# Recognizing a GCN5-related N-acetyltransferase with an antibody Fv

A surface that mixes hydrophobic side chains, charges and exposed backbone poses a problem of matching: a binder must cover the greasy parts without leaving polar groups buried and unpaired. This site on a GCN5-related N-acetyltransferase from Eubacteriales is such a surface, built largely from loops. All structures and outcomes here come from a structural model and remain unverified by experiment.

Target: MQYIELYSERLLFRKFRQSDFPIVYDWLSSLENMKYRSSEPKNEKEAHDYLDWAIKCAEDNPCVNFRYAVELKDTSELIGSCELYFTDKDPAGLAWELHRNYWKQGYGTEIGNTLLRLAFDVLKLRRVIADCNTLNIGSYRIMEKIGMRREAHFVKMYQGNSALDHRWCDKYQYAILREEWLNRDI

Starting Fv: VH: EVQLVESGGGLVKPGGSLRLSCAASGFKVSSYYMSWVRQTPEKRLEWVATILVERGRIYFPDSVQGRFTISRDNAKNSLYLQMNSLRAEDTAVYYCARDTYGFGPGTWASWGQGTTVTVSS VL: DIVMTQTPLSLSVTPGQPASISCKSSQSVRWGQYSDFLNWYLQKPGQSPQLLIYLADDRNSGVPDRFSGSGSGTDFTLKISRVEAEDVGVYYCLQNLQLPLTFGGGTKVEIK

Co-folded model of the target and the binder:
């Protein structure tokens, strides 16, 4: 299966490459960026291992993770990453992360809509999910803006990292159906 | 409304050069894959060039690679095709076309009216 | 390069009757197990090409529902359920799975 590049008004969705390392390391080593993750911020070795893995994801056949480096078209700045991944229970899930310097500029919503176009228009999937920590307001507001509905609140579902004092954390799960996507007001 | 208007066509001798322009309105050329597609006198359609961003998202078929360049001026909202070392087989009507958002070039929902290039000795 | 072969080369149809156009690719244009990257264009006399169908079976905005696309992999069909006078022109398929983007040779549709 060939890797498919995506684009939106401001963004290019491309394969990761080795030259992405300085920016990828900057956000993966940041406690602020990683606050709601279960893992700790990555050291340099771990960030290299992540990047090597992310580059190899685009070579998989069949592709089971559509993982993208996201850059601004105008400046070529790498601003984050995103993925559309397949699961056993639902046709697909989506996830994204943005370098902290690019938060609150509409990029998360732009990424989410682009991933839904891939999922529903190209892949013709029936359903897409996403989840986040219940305290991650920015994340679930993006899910709502792209038309997803909150379906679950999981109590103490995962253990937080040092930023959350390793406490057990709640998650929201959101979903959207293909018919909801096709019938949405534009 | 989306509009695309090509200009710059004409008669040119083999080996010559010509620069085509496409003035766009109703959208930003920087936001979409933009392409040139040509139609030969035999009515075959041939893809000629595509640009999304100047850094490594400029594409050509082998038949024009190295002879043609594609560019845009975002301030003038215009697309250009520089054609060098022209050959008789480059004779065609040249269309400017805009892609849709998503998943690569080739879904051209908007086309200009075309400009005619004739390469003849 | 993926070669696109259209049949028939021309088609003469009584108004109100169906028409069917075939497009075959030399390699699969299916992306994964999901979609076929195959588009259909119509060029009416004296006009620029216009997009009818993309992703093998999705109609472009404003295209009447008498146009439908079908097929998968290497074999594709455009159907017009009832041909109208305004449907006259040359129909082209295009694969956009991989570069270079390649068109079929065209099918001319005329009214008897």
């Amino acid at each position: 299966m060939q890797y498919i590049e995506l684009y939106s008004e401001r963004l290019l969705f491309r394969k990761f490459r080795q030259s992405d390392f300085p920016i990828v390391y900057d956000w993966l080593s940041s406690l602020e960026n990683m606050k709601y993750r279960s893992s700790e911020p990555k050291n340099e070795k771990e960030a290299h291992d992540y990047l090597d893995w992310a580059i190899k994801c685009a070579e998989d056949n069949p592709c089971v993770n559509f993982r993208y480096a996201v850059e601004l078209k105008d400046t070529s700045e790498l601003i984050g990453s995103c993925e559309l991944y397949f699961t056993d229970k639902d046709p697909a899930g989506l996830a994204w992360e943005l370098h902290r310097n690019y938060w609150k500029q509409g990029y998360g919503t732009e990424i989410g809509n682009t991933l839904l176009r891939l999922a529903f228009d190209v892949l013709k999937l029936r359903r897409v999910i996403a989840d986040c920590n219940t305290l991650n307001i920015g994340s679930y507001r993006i899910m709502e803006k792209i038309g997803m509905r909150r379906e679950a609140h999981f109590v103490k579902m995962y253990q937080g990292n040092s930023a959350l004092d390793h406490r057990w954390c709640d998650k929201y799960q959101y979903a959207i159906l293909r018919e909801e996507w096709l019938n949405r007001d534009i | 409304e989306v509009q695309l208007v090509e200009s710059g066509g004409g008669l040119v001798k083999p080996g010559g050069s010509l620069r085509l322009s496409c003035a766009a309105s109703g959208f930003k050329v920087s936001s979409y894959y933009m392409s040139w597609v040509r139609q030969t006198p035999e009515k075959r359609l041939e893809w000629v060039a595509t640009i999304l961003v100047e850094r490594g998202r400029i594409y050509f078929p082998d038949s024009v690679q190295g002879r043609f360049t594609i560019s845009r001026d975002n301030a003038k909202n215009s697309l250009y095709l520089q054609m060098n070392s022209l050959r008789a087989e480059d004779t065609a009507v040249y269309y400017c076309a805009r892609d849709t958002y998503g998943f690569g070039p080739g879904t051209w929902a908007s086309w200009g009216q075309g400009t005619t290039v004739t390469v003849s000795s | 390069d993926i070669v696109m072969t259209q049949t028939p080369l021309s088609l003469s149809v009584t108004p109100g009757q169906p028409a069917s156009i075939s497009c075959k690719s030399s390699q699969s244009v299916r992306w994964g197990q999901y979609s076929d990257f195959l588009n259909w264009y119509l060029q009416k006399p004296g006009q620029s090409p216009q997009l009818l169908i993309y992703l093998a079976d999705d109609r472009n905005s404003g295209v009447p529902d008498r146009f439908s696309g079908s097929g998968s992999g290497t074999d594709f069909t455009l159907k017009i359920s009832r041909v109208e006078a305004e449907d006259v022109g040359v129909y082209y398929c295009l694969q956009n799975l991989q570069l270079p983007l390649t068109f079929g040779g065209g099918t001319k549709v005329e009214i008897k």

Numbering is sequential along each chain. Binder residues are marked VH or VL, and unmarked residues belong to the target. Each variant is built on, and compared with, the current lead, which at first is the starting Fv.

## 1. VH R55Y and VH R57M

In CDR-H2, VH Arg55 forms a salt bridge with Glu71, hydrogen-bonds to the backbone of Leu72 and Lys73, and lies against Ser76. VH Arg57 pairs with Glu5. With these swaps, the binder is predicted to grip the target less well.

VH Tyr55 finds no lasting contact, and VH Met57 only grazes Glu5 and Leu12. Removing both positive charges from this acidic patch is the likely cost.

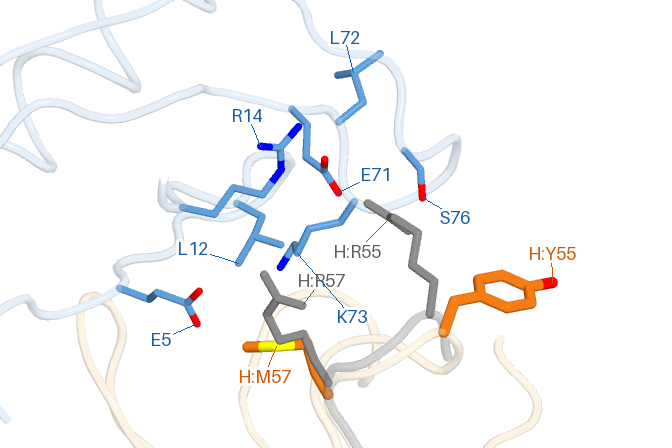
VH R55Y and VH R57M near Glu5, Glu71 and Lys73, with old side chains gray, new ones orange and target residues blue. These views use one predicted model apiece and draw its polar contacts as dashes; some don't hold up in repeat predictions, and the text doesn't count them.

## 2. VH L52G and VL D57R

VH Leu52 rests against Tyr7 and Lys73, while VL Asp57 in CDR-L2 pairs with Lys124. In the computational screen, these swaps are predicted to weaken binding sharply.

The model cannot place the Fv reliably. Glycine removes a packing side chain and arginine reverses the charge facing Lys124, so either could be responsible.

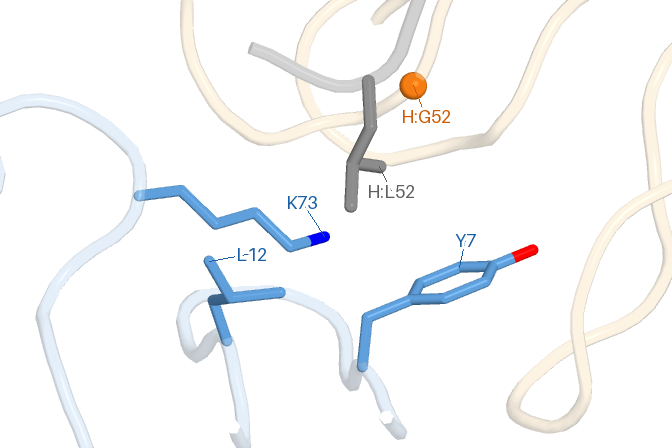
VH L52G near Tyr7, Leu12 and Lys73.

## 3. VH L52R

This swap alone replaces the leucine lying against Tyr7 and Lys73. The model's best guess is that it weakens binding greatly.

No dependable arrangement emerges. A long, cationic side chain probably fits this space poorly and may repel Lys73.

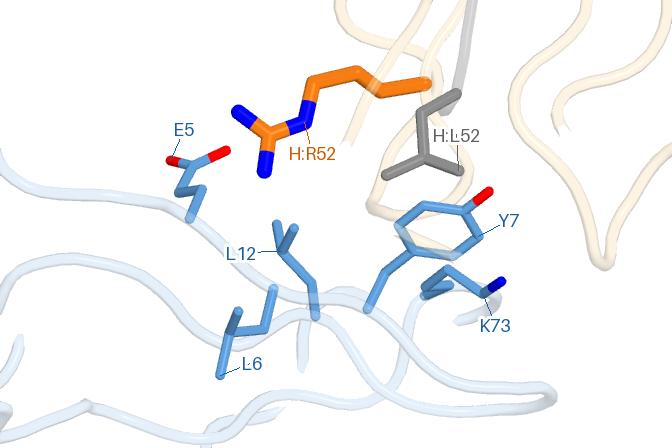
VH L52R overlaid on the lead's pose, near Glu5, Tyr7 and Lys73.

## 4. VL S35G and VL L97Y

VL Ser35 in CDR-L1 hydrogen-bonds to the Val122 backbone, while VL Leu97 in CDR-L3 has no regular partner. In predicted binding, the pair is a step backward from the current lead.

VL Gly35 merely brushes Val122, as VL Tyr97 does Gln2. Across the interface, VH Arg55 loses its links to Glu71, Lys73 and Ser76. The missing serine hydroxyl may contribute, though the swaps are not separated.

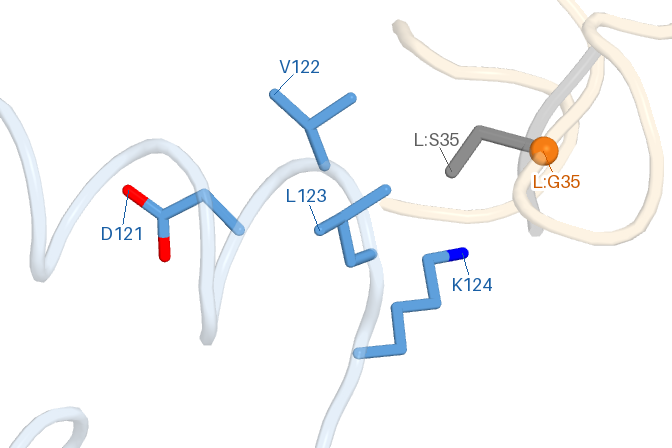
VL S35G near Val122 and Lys124.

## 5. VH L52E and VH Y101N

VH Leu52 contacts Tyr7 and Lys73, and VH Tyr101 in CDR-H3 covers Tyr7, Ser8 and Glu9. With these swaps, the modelled binder appears to hold the target far less tightly.

Its placement becomes uncertain. Both swaps trade nonpolar surface for polar groups, which may be costly to bury around Tyr7.

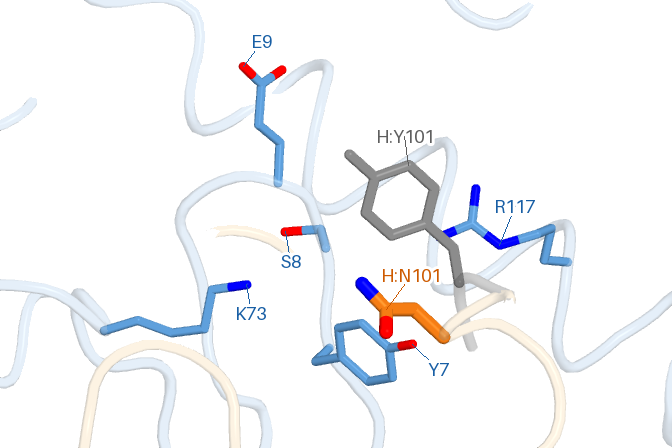
VH Y101N overlaid on the lead's pose, near Tyr7, Ser8 and Glu9.

## 6. VH Y33H and VL G32N

VH Tyr33 in CDR-H1 lies against Tyr7 and hydrogen-bonds to it through the backbone. VL Gly32 just reaches Met1. The short prediction for this pair: much worse binding.

The model settles on no trustworthy complex. Histidine may cover Tyr7 less well, or asparagine may disturb a loop shaped by glycine.

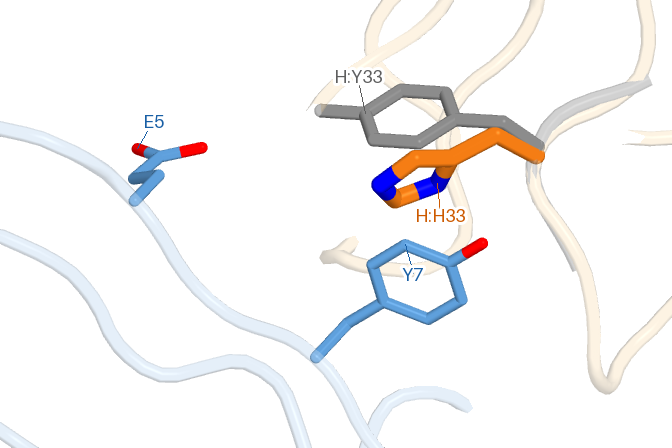
VH Y33H overlaid on the lead's pose, near Glu5 and Tyr7.

## 7. VH R55Y and VH Y101P

VH Arg55 engages Glu71, Leu72, Lys73 and Ser76, and VH Tyr101 spans Tyr7 to Glu9. With these swaps, the binder is expected to grip about as well as before, and the lead stands.

VH Tyr55 skims Ser76, while VH Pro101 keeps contact with Tyr7. VH Thr100 loses its hydrogen bond to Tyr7 and VL Leu55 leaves Val122, but VH Lys28 gains a salt bridge with Glu9. Gains and losses may cancel; neither original side chain seems indispensable.

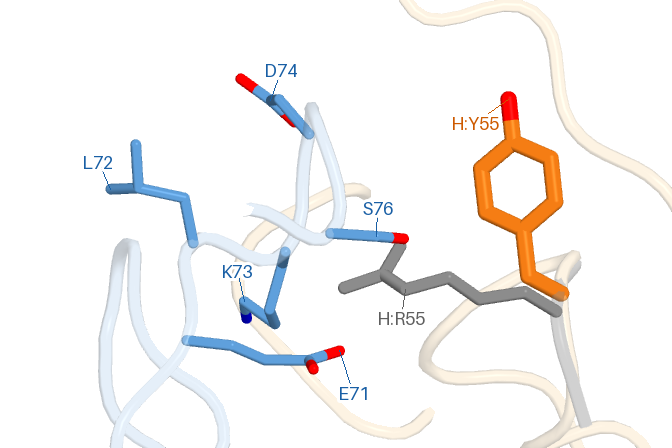
VH R55Y near Glu71, Lys73 and Ser76.

## 8. VL W31Y and VL Q33E

VL Trp31 sits among Met1, Gln2, Ile4, Phe66, Val122 and Leu123, whereas VL Gln33 makes no steady contact. The screen predicts that these swaps strengthen binding, and the variant becomes the current lead.

VL Tyr31 packs against Gln2, Ile4, Phe66 and Leu123 and adds a hydrogen bond to the Gln2 backbone. A ring with a hydroxyl plausibly suits a hydrophobic patch edged by backbone. VL Glu33 has no partner, but an indirect contribution remains possible.

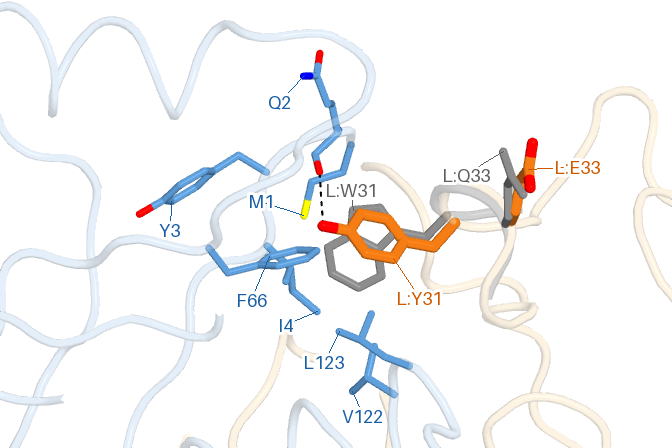
VL W31Y and VL Q33E, with Gln2, Ile4, Phe66 and Leu123.

## 9. VL G32N

In the current lead, VL Gly32 has no consistent contact. The computed guess is that asparagine here strengthens binding, so the swap is carried forward.

VL Asn32 lies against Met1 and hydrogen-bonds to the Leu123 backbone. VL Tyr34 shifts from Leu123 to Lys124, VL Tyr31 leaves Phe66, and the VL Asp57 salt bridge lapses. The amide's new contacts apparently outweigh these losses. This casts suspicion on VH Y33H in variant 6, although the surrounding loop has since changed.

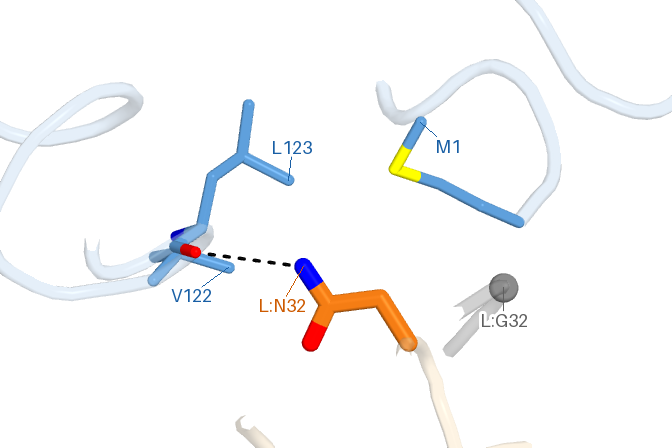
VL G32N near Met1, Val122 and Leu123.

## 10. VH F103Y and VL Y31R

VH Phe103 and VL Tyr31 both contact Ile4 and Val122. VL Tyr31 also touches Met1 and Leu123 and bonds to the Gln2 backbone. For predicted binding, these swaps are a long step backward.

No credible binding geometry remains. Adding a hydroxyl and a charge to one hydrophobic patch probably carries a heavy desolvation cost.

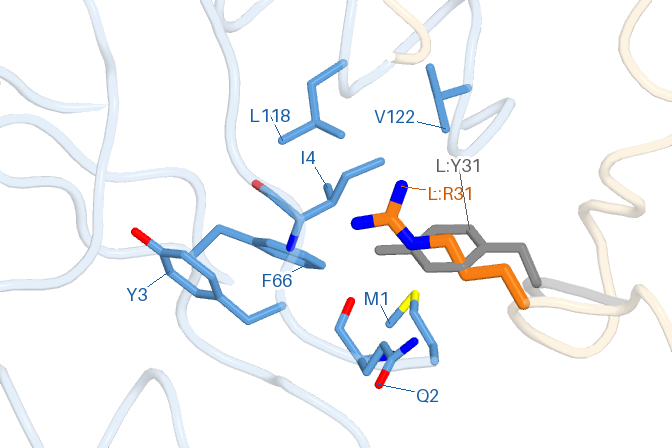
VL Y31R overlaid on the lead's pose, near Gln2, Ile4 and Val122.

## 11. VH L52Q and VL Y31L

VH Leu52 touches Tyr7 and Lys73, while VL Tyr31 covers the patch around Ile4 and bonds to Gln2. With these swaps, the binder appears in the model to bind much less tightly.

VH Gln52 hydrogen-bonds to Glu5 instead, and VL Leu31 retains only Ile4 and Leu123. CDR-H1 loses hydrogen bonds to Tyr7, Glu9 and Lys73, and VH Arg57 approaches the like-charged Arg17. The Fv seems to shift, and gains such as a restored VL Asp57 salt bridge do not compensate.

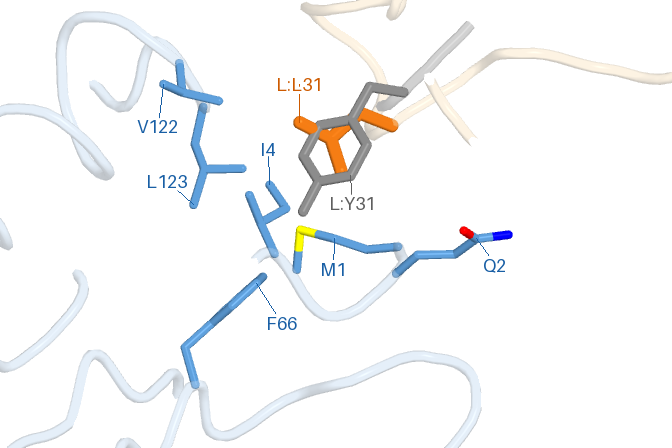
VL Y31L near Gln2, Ile4 and Leu123.

## 12. VH L52M and VL Y34E

VH Leu52 sits against Tyr7 and Lys73, and VL Tyr34 against Lys124. In short, the prediction for this pair is far poorer binding.

The complex is too uncertain to read. Methionine is hydrophobic but lacks leucine's branched shape, and glutamate offers charge in place of a broad ring. Either change may be at fault.

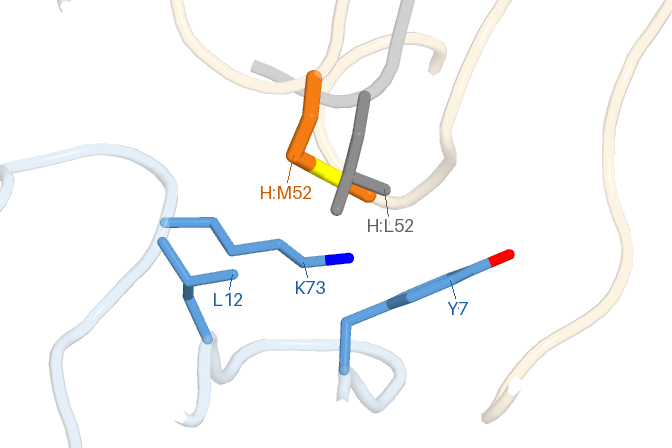
VH L52M near Tyr7, Leu12 and Lys73.

## 13. VL S35A

This swap removes the hydroxyl with which VL Ser35 bonds to the Val122 backbone. With it, the binder is computed to grip less well.

VL Ala35 packs against Val122 but cannot replace that bond. VL Asn32 also loses its bond to Leu123, although VL Asp57 regains Lys124. Together with variant 4, this suggests that the hydroxyl helps hold CDR-L1 in place.

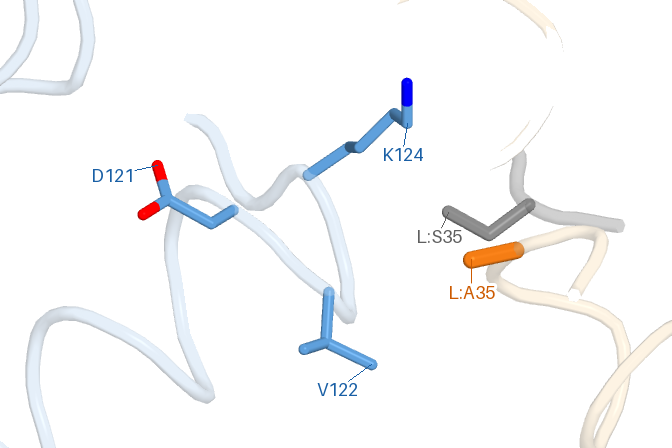
VL S35A near Asp121, Val122 and Lys124.

## 14. VH Y101K and VL D58L

VH Tyr101 now only skirts Tyr7 and Arg117, while VL Asp58 pairs with Lys124. The screen predicts stronger binding with these swaps, and both enter the current lead.

VH Lys101 remains peripheral, and VL Leu58 rests against Asp121. VH Tyr32 and VH Asp99 gain contacts with Tyr7, and VL Ser35 with Lys124. VH Ser30 and VH Tyr33 lose hydrogen bonds, and VH Arg57 loses packing on Glu5. Removing an acid beside Asp121 may ease repulsion, but neither swap can be credited alone.

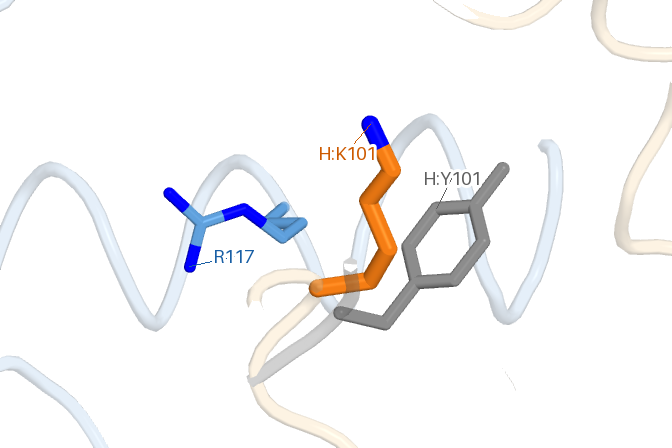
VH Y101K near Arg117.

## 15. VH R55N and VL Y54R

VH Arg55 holds Glu71, the Leu72 and Lys73 backbone, and Ser76. VL Tyr54, a framework residue, lightly touches Asp121. The model's guess is that these swaps weaken binding severely.

VL Arg54 forms a salt bridge with Asp121, and VH Arg57 packs on Glu5 again. However, VH Asn55 has no stable partner, and VH Tyr32 and VH Asp99 lose contacts with Tyr7. Since variant 7 tolerates losing VH Arg55, the disruption around Tyr7 may also matter.

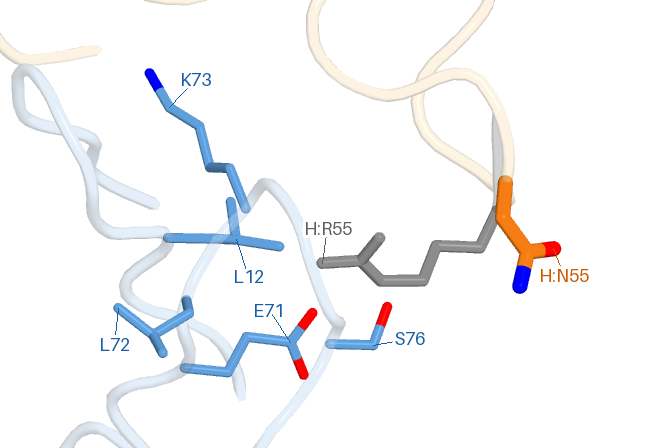
VH R55N near Glu71, Leu72, Lys73 and Ser76.

## The resulting design

Variant 14 is the best overall, carrying VH Y101K and VL W31Y, G32N, Q33E and D58L. It is predicted to bind far better than the starting Fv, with a confidently modelled interface.

Final Fv: VH: EVQLVESGGGLVKPGGSLRLSCAASGFKVSSYYMSWVRQTPEKRLEWVATILVERGRIYFPDSVQGRFTISRDNAKNSLYLQMNSLRAEDTAVYYCARDTKGFGPGTWASWGQGTTVTVSS VL: DIVMTQTPLSLSVTPGQPASISCKSSQSVRYNEYSDFLNWYLQKPGQSPQLLIYLADLRNSGVPDRFSGSGSGTDFTLKISRVEAEDVGVYYCLQNLQLPLTFGGGTKVEIK

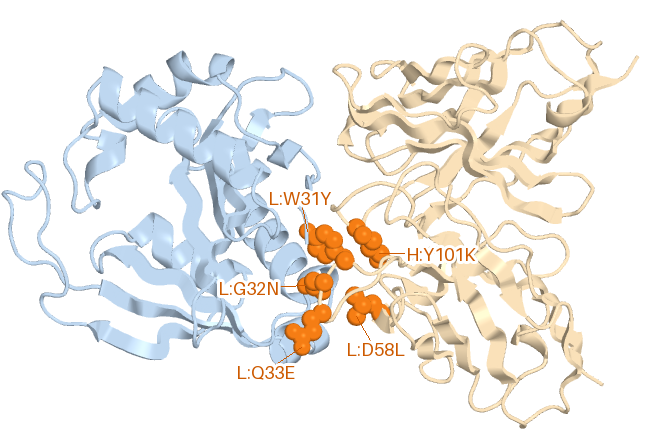
The whole complex, with the target pale blue, the binder pale orange and side chains changed from the start as orange spheres.

## What this target asks of a binder

Around Tyr7, the predictions favor leucine at VH 52 and tyrosine at VH 33, supported by VH Tyr32 and backbone hydrogen bonds from CDR-H3. Every variant replacing VH Leu52 fares far worse, though only arginine is tested alone. VH 101 is more permissive. Arginines at VH 55 and VH 57 complement Glu71 and Glu5, and removing both is disfavored.

Over Ile4, Val122 and Leu123, the predictions favor aromatic cover from VH Phe103, VL Phe37 and VL Tyr31. Along the edge, VL Tyr31, VL Asn32 and VL Ser35 supply hydrogen bonds to the target's backbone. VL Tyr34 and VL Asp57 meet Lys124, while VL 58 accepts leucine beside Asp121.

The modelled results argue against putting charge into these packed regions, dropping the VL Ser35 hydroxyl, or counting on a new salt bridge to repay contacts lost around Tyr7.